# Reading an interface: a minibinder against IsdG

The starting design is a helical minibinder of 94 residues, set against the bacterial heme-degrading monooxygenase IsdG. Its third helix lays a row of aromatic side chains across the target's strands, helices and a long loop, while its first helix runs alongside. All structures and outcomes here are computed predictions, with no affinity measurements behind them.

Target sequence: MSVVKINAISVPEGAGPELEKRFAARKHAVDQEPGFEGFQLLRPTAGEDRYFVVTTWASEEDFQRWRDGRMPAAHAAEQGGRPAPVATGADLLEFEVVDLG

Starting design: SDEELIDKDLKELVKNLRKSFEEFVDEVYDFFKKNPNASKELFKEFKEQIKKIEDRLEELEKSDEDFFDRFMAWMDIFYSYSALYRELYNVKEQ

Predicted starting complex, target first:
Amino acid sequence: MSVVKINAISVPEGAGPELEKRFAARKHAVDQEPGFEGFQLLRPTAGEDRYFVVTTWASEEDFQRWRDGRMPAAHAAEQGGRPAPVATGADLLEFEVVDLG
Amino acid sequence: SDEELIDKDLKELVKNLRKSFEEFVDEVYDFFKKNPNASKELFKEFKEQIKKIEDRLEELEKSDEDFFDRFMAWMDIFYSYSALYRELYNVKEQ
Repeated sequence: MSVVKINAISVPEGAGPELEKRFAARKHAVDQEPGFEGFQLLRPTAGEDRYFVVTTWASEEDFQRWRDGRMPAAHAAEQGGRPAPVATGADLLEFEVVDLG
Repeated sequence: SDEELIDKDLKELVKNLRKSFEEFVDEVYDFFKKNPNASKELFKEFKEQIKKIEDRLEELEKSDEDFFDRFMAWMDIFYSYSALYRELYNVKEQ
């Protein structure tokens, strides 16, 4: 099942175009990785003030293998109500893509 | 400059991640100190993963790489830490 990883980051006022430029220069850096399905940078327009860096992977294992080699998936994630680290200064949002046919 | 602001923003993300991680490390050691009957092998596994995350965080903090590579490293470390955080939560619930 495809997974989506979103990093919500605050960007200093006026610095958005530079962030976009840096990501645009490197948007294909991950394209050849096994399981990589896409990269998006979302500019906030309403309802949210942060940029979202979005990556999509064919599986959680593919994502983890890409970054630094094998690391067992957190089996505790099978429980409802996932705990998340606090006070990091950024949000990490993780999703499975539902197949709607 | 806008370039300096973006580099500073990433350095702040890294700094905040380290602070959160160090507090988590204290929590791991406190839990096993207060639960002497808990598995010694489990504590060893936590310490090994903490060391791996610490090493990567140190490398990122000293890195000269461009913004994108440093951001992707920050992302990896954050996911690795989040996975270990969930493991501690599950151990505490048992």

The binder's F67, F68 and F71 gather around target F23, and its W74 and F78 rest on the strands. At the edges, binder D7 pairs with target R22, binder D66 and D69 with target R26, and binder R86 with target E94.

Every swap is made in the binder. Each design is built on, and compared with, the best so far: the incumbent.

## 1. E3Y+Y85V

Is E3Y+Y85V better than the start at binding the target, worse, or the same?

Prediction: Worse. The start remains the incumbent.

Binder E3, in helix 1, lies against target E18 despite their shared charge and makes a backbone hydrogen bond with target R22. Binder Y85, in helix 3, covers the target loop at P83, A84 and P85. The variant has no reliable placement. Valine may be too short to cover that loop, but the two effects cannot be separated.

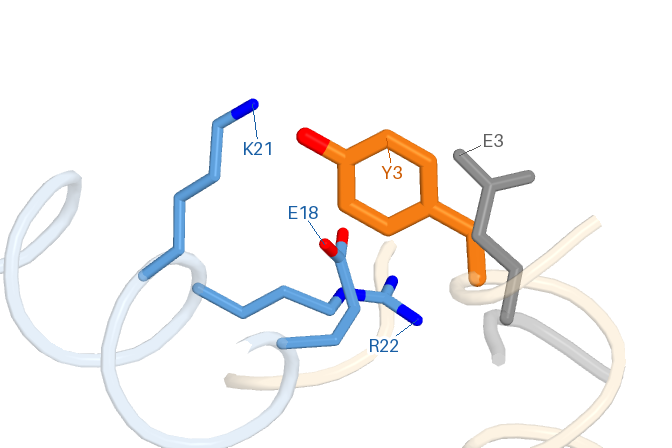
E3Y near target E18, K21 and R22, with the old side chain gray, the new one orange and target residues blue. Each close-up shows one of several predicted models, with close polar atoms joined by dashes; the text counts only contacts that most of the models share.

## 2. R86D

With R86D, would the binder hold the target more firmly?

Prediction: No, less firmly, so arginine stays.

Binder R86, late in helix 3, forms a salt bridge with target E94 but also sits near target R82. With aspartate, the pose becomes uncertain. Turning the E94 attraction into repulsion probably costs more than relief near R82 repays.

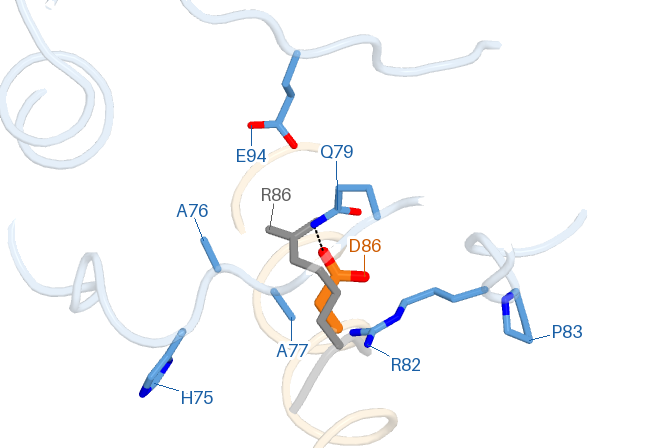
R86D with target residues including R82, P83 and E94.

## 3. I6R+Y81R

Does I6R+Y81R raise, lower or preserve binding?

Prediction: It lowers binding sharply. Neither swap is kept.

From helix 1, binder I6 nestles among target A15, E18, L19 and R22; from helix 3, binder Y81 leans on target P85. No convincing complex emerges for the variant. Both swaps put charge into nonpolar packing, and the first may also repel target R22. Either could be responsible.

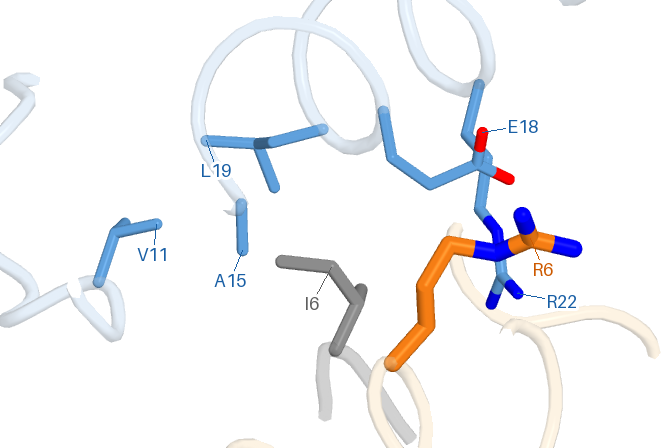
I6R, laid onto the earlier design's pose, with target V11, A15, E18, L19 and R22.

## 4. Y79S

Does Y79S bring a gain in affinity?

Prediction: No, affinity is about unchanged. The incumbent stands.

Binder Y79, midway along helix 3, contacts target K5, F63, L92 and E94. Serine instead touches and hydrogen-bonds to target R67, while binder M75 reaches target V53 and binder F78 reaches target D91. These gains may offset the missing ring: a side chain with many neighbors can still be replaceable.

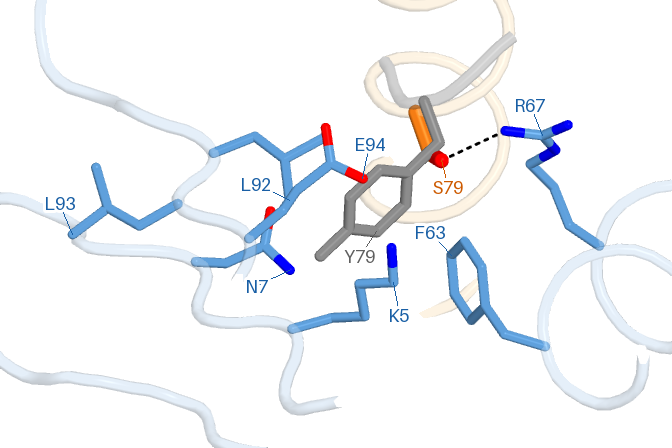
Y79S with target residues including K5, F63, R67, L92 and E94.

## 5. F68H+W74F

Is the effect of F68H+W74F on affinity positive, negative or null?

Prediction: Essentially null, and the pair is set aside.

Both sites lie in helix 3. Binder H68 keeps target F23 and R26 but loses A29, V30 and F39; binder F74 keeps target A90 but loses N7 and I9. Elsewhere, binder M75 meets target V53 and binder Y79 hydrogen-bonds to the backbone of target I6, though binder R86 approaches the like-charged target R67. Smaller rings apparently preserve enough of the fit.

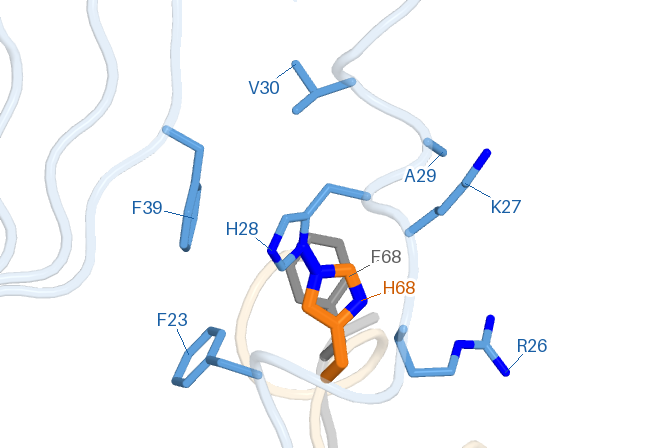
F68H with target residues including F23, R26, A29, V30 and F39.

## 6. F71I+A83T

Does F71I+A83T bind better than the incumbent, worse, or the same?

Prediction: Worse. Both swaps are dropped.

In helix 3, binder F71 fits among target I9, F23 and V53, whereas binder A83 only grazes target A74. The variant cannot be placed with confidence. Losing the ring is a plausible cause, although both new residues branch at the beta carbon, which can also strain a helix.

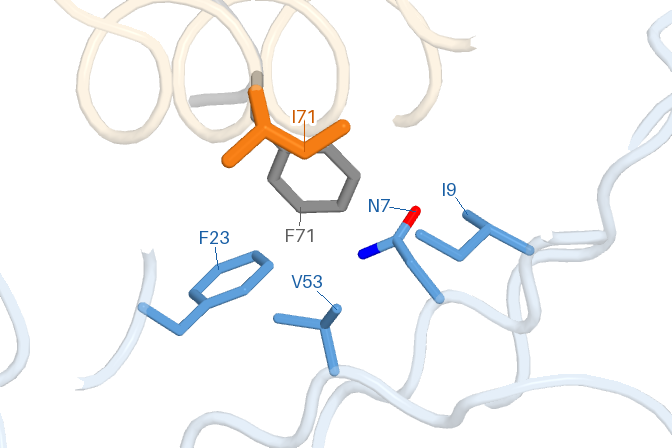
F71I with target N7, I9, F23 and V53.

## 7. M75V

Would M75V give the binder a firmer grip?

Prediction: No, a looser one. Methionine stays.

Binder M75 extends from helix 3 to N7 on a target strand. Valine yields no dependable pose. It is also hydrophobic, so the likely trouble is its short, branched shape.

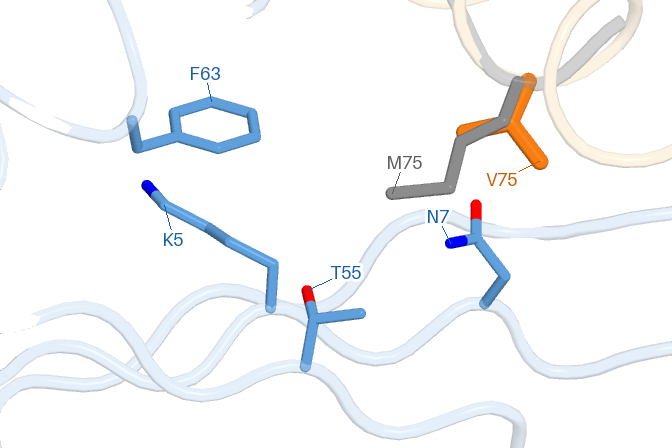
M75V with target K5, N7, T55 and F63.

## 8. N90V

Is binding raised, lowered or preserved by N90V?

Prediction: Roughly preserved. The swap is not carried forward.

Near the end of helix 3, binder N90 brushes target Q79. Valine settles against target A77, while binder L13 loses target I9. The exchange appears to be about even.

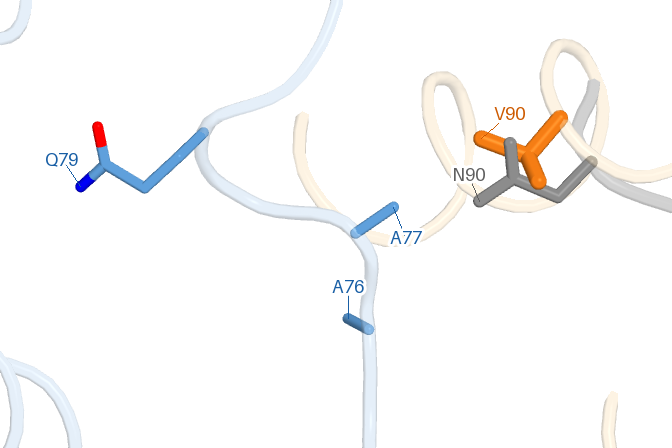
N90V with target A76, A77 and Q79.

## 9. S20M

Is S20M a swap that gains affinity?

Prediction: No, it reduces affinity, and serine remains.

Binder S20, in helix 1, hydrogen-bonds to the backbone of target V86. Methionine lacks the hydroxyl and needs more room. Either could explain the result, though the new pose is too uncertain to tell.

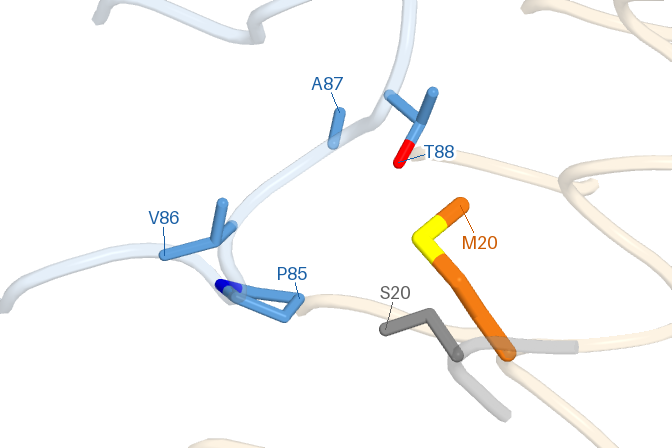
S20M with target P85, V86, A87 and T88.

## 10. M75T

Does M75T have a positive, negative or null effect on affinity?

Prediction: Negative. The incumbent is unchanged.

Threonine replaces the methionine that reaches target N7, and no trustworthy pose results. Polar threonine and nonpolar valine both lose here, which points to their shared shortness and branching.

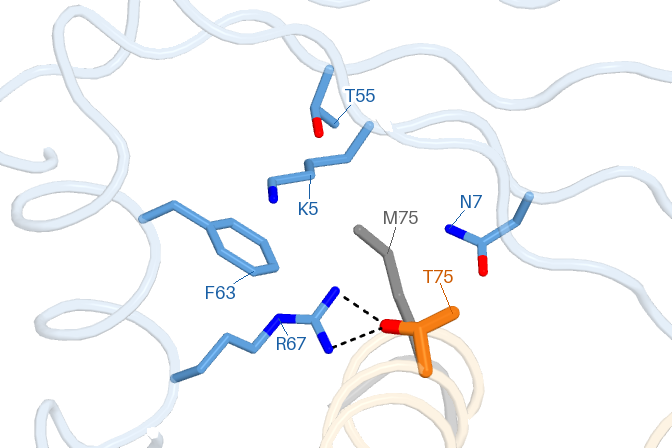
M75T with target K5, N7, T55, F63 and R67.

## 11. F78Y

For binding, is F78Y better, worse or the same?

Prediction: Worse, so phenylalanine is retained.

Binder F78, in helix 3, sits among target P85, T88, A90 and L92. Tyrosine adds only a hydroxyl, yet leaves the complex unresolved. This largely nonpolar site may offer the hydroxyl neither room nor a partner.

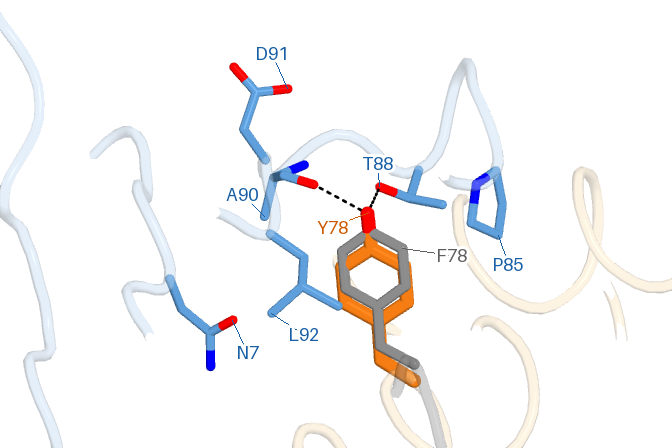
F78Y with target residues including P85, T88, A90 and L92.

## 12. E87P

Would the binder hold on more tightly with E87P?

Prediction: No, less tightly. The swap is discarded.

Binder E87 only skims target A74 and H75, so its contacts explain little, and the variant has no clear pose. Proline lacks the backbone NH that helical hydrogen bonding needs and probably disturbs helix 3.

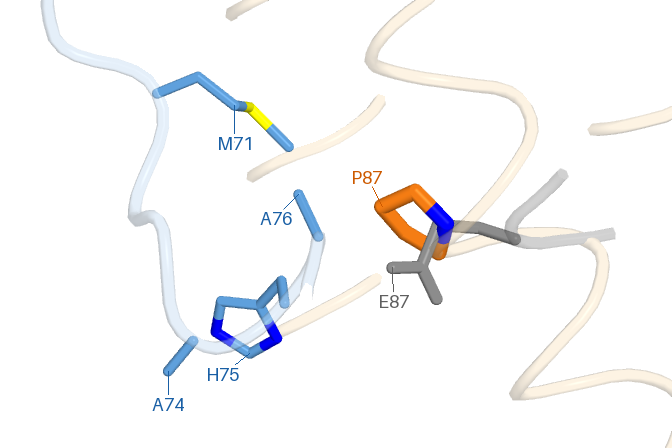
E87P with target M71, A74, H75 and A76.

## 13. D76K

Does D76K strengthen, weaken or preserve binding?

Prediction: It strengthens binding greatly. This design becomes the incumbent.

Binder D76, in helix 3, hardly reaches target R67; lysine lies against both W66 and R67. New hydrogen bonds join binder S80 to target D68, and binder R56 and Y79 to the backbones of target R67 and I6, respectively. Binder R70 is no longer close to the like-charged target R22, though binder L13 loses target I9.

Why should lysine suit a spot beside arginine? Its long hydrocarbon stem may supply packing, and removing an acid may ease the approach to target D68.

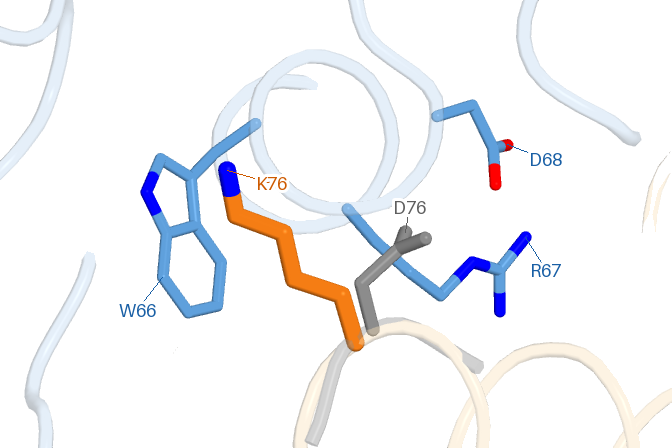
D76K with target W66, R67 and D68.

## 14. Y89Q

Does affinity improve with Y89Q?

Prediction: No, it stays about level. The D76K design remains the incumbent.

Late in helix 3, tyrosine and glutamine both rest against target P83. This contact does not seem to require a ring.

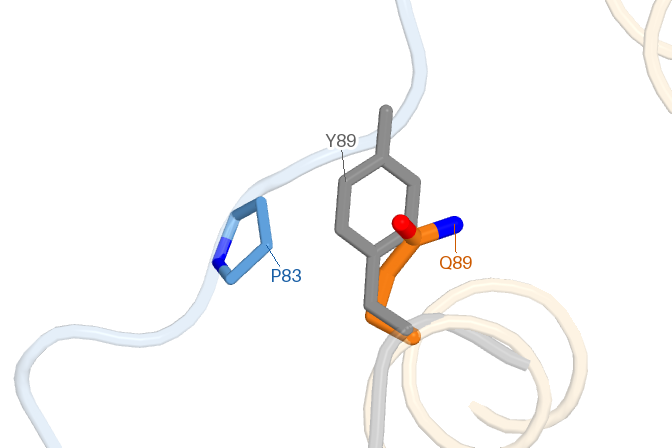
Y89Q with target P83.

## 15. Q49Y

Is Q49Y positive, negative or null for affinity?

Prediction: Positive. It joins D76K in the incumbent.

Binder Q49, in helix 2, has no consistent target contact, and tyrosine only grazes target P72 and A73. Elsewhere, binder N16 hydrogen-bonds to the backbone of target T88, and binder S20 and F78 meet target A87. Binder M72 loses target W66, and binder F78 loses target T88. The benefit may be indirect, since the ring's own contacts hardly explain it.

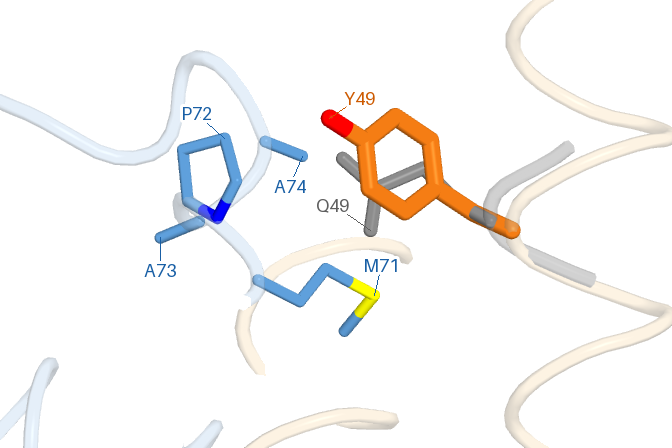
Q49Y with target M71, P72, A73 and A74.

## 16. K52F

Is the K52F design a better binder than the incumbent, a worse one, or the same?

Prediction: Better. K52F is carried forward too.

Binder K52, also in helix 2, makes no lasting contact, whereas phenylalanine lies against target D68. That aspartate also gains packing from binder Y49 and a salt bridge with binder R56, and binder M72 regains target W66. The ring plausibly helps seat helix 2 along this edge.

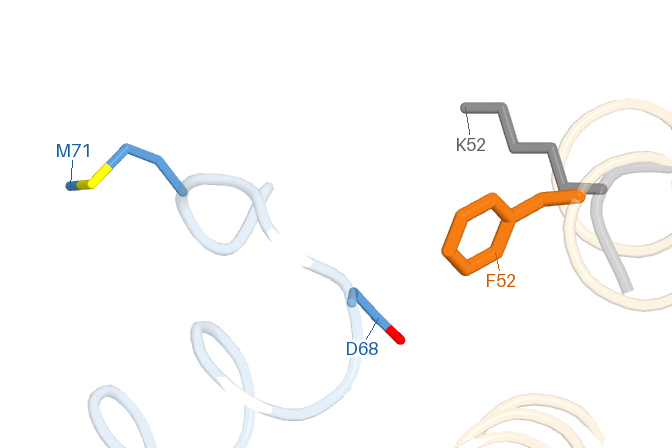
K52F with target D68 and M71.

## 17. D7N

With D7N, would the target be held more firmly?

Prediction: No, about as firmly as before. Aspartate stays.

Binder D7, in helix 1, forms a salt bridge with target R22; neutral asparagine finds no steady partner. Binder D2 and E3 gain packing against target E18 and R22, respectively, while binder I6 loses target A15. The bridge seems dispensable, perhaps because its neighbors compensate.

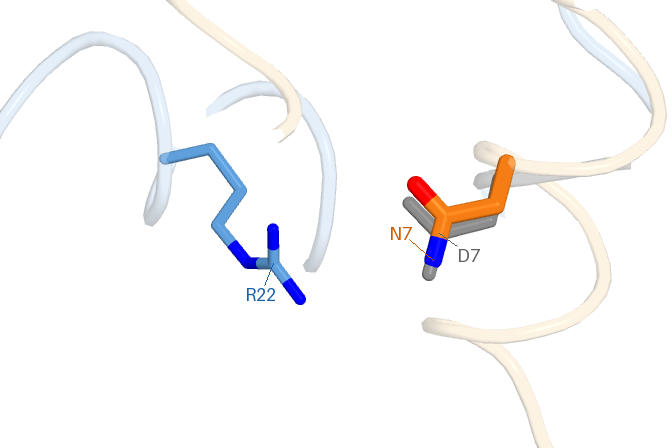
D7N with target R22.

## 18. D9M+Y79A

Does D9M+Y79A raise binding, lower it or leave it as it is?

Prediction: It raises binding, and both swaps enter the incumbent.

In helix 1, binder D9 touches target P12; methionine extends that packing to target V11. In helix 3, binder A79 keeps target F63 and R67 but gives up the tyrosine's contacts with target K5, L92 and E94 and its hydrogen bond to the backbone of target I6. Binder M72 loses target W66.

Methionine plausibly suits the nonpolar loop, and Y79S has already suggested that the ring is expendable. Still, neither swap is tested alone, so the credit belongs to the pair.

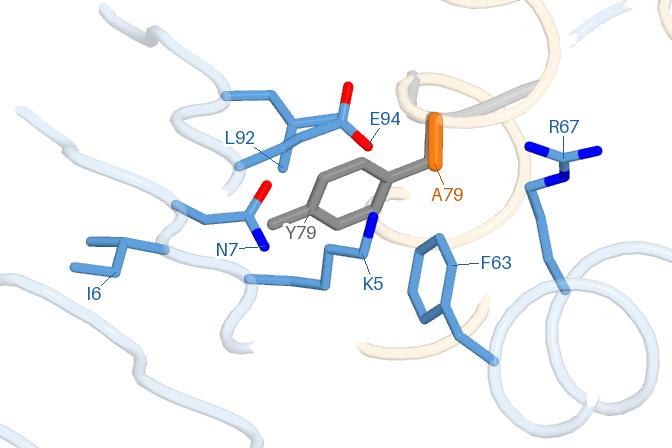
Y79A with target residues including K5, I6, F63, R67, L92 and E94.

## The resulting design

The best design overall is D9M+Q49Y+K52F+D76K+Y79A. It is predicted to bind far better than the start, and its interface is modelled with confidence.

Final design: SDEELIDKMLKELVKNLRKSFEEFVDEVYDFFKKNPNASKELFKEFKEYIKFIEDRLEELEKSDEDFFDRFMAWMKIFASYSALYRELYNVKEQ

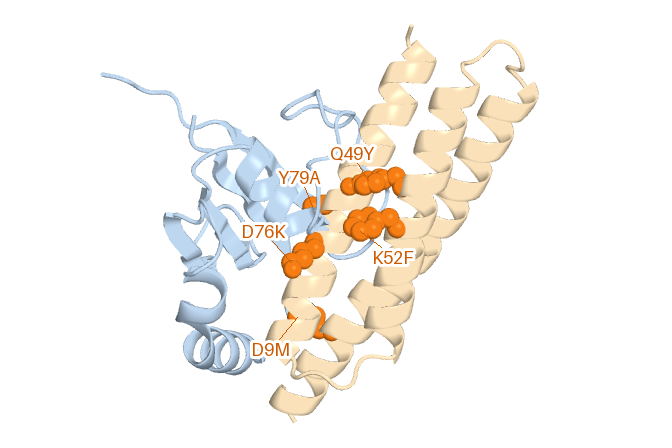
The whole final complex, with the target pale blue, the binder pale orange and the side chains that differ from the start as orange spheres.

## What does IsdG want from a binder?

The predictions favor a hydrophobic face on helix 3, with long, flexible M75 and hydroxyl-free F78 against the target's strands. Binder I6, F71, Y81 and Y85 also look worth keeping, though that evidence comes from paired swaps. Among polar contacts, they favor small binder S20 at the backbone of target V86 and positive binder R86 opposite target E94.

The clearest predicted gains center on target W66, R67 and D68, with lysine at binder position 76 and aromatic rings at 49 and 52. Methionine at binder position 9 and alanine at 79 help as a pair. Binder positions 7, 89 and 90 tolerate the swaps tried, as do 68 and 74 together.

The predictions argue against short, branched residues at binder position 75, tyrosine at 78, bulk at 20, an acid at 86, arginines at 6 and 81 together, and proline at 87 in the helix that carries most of the interface.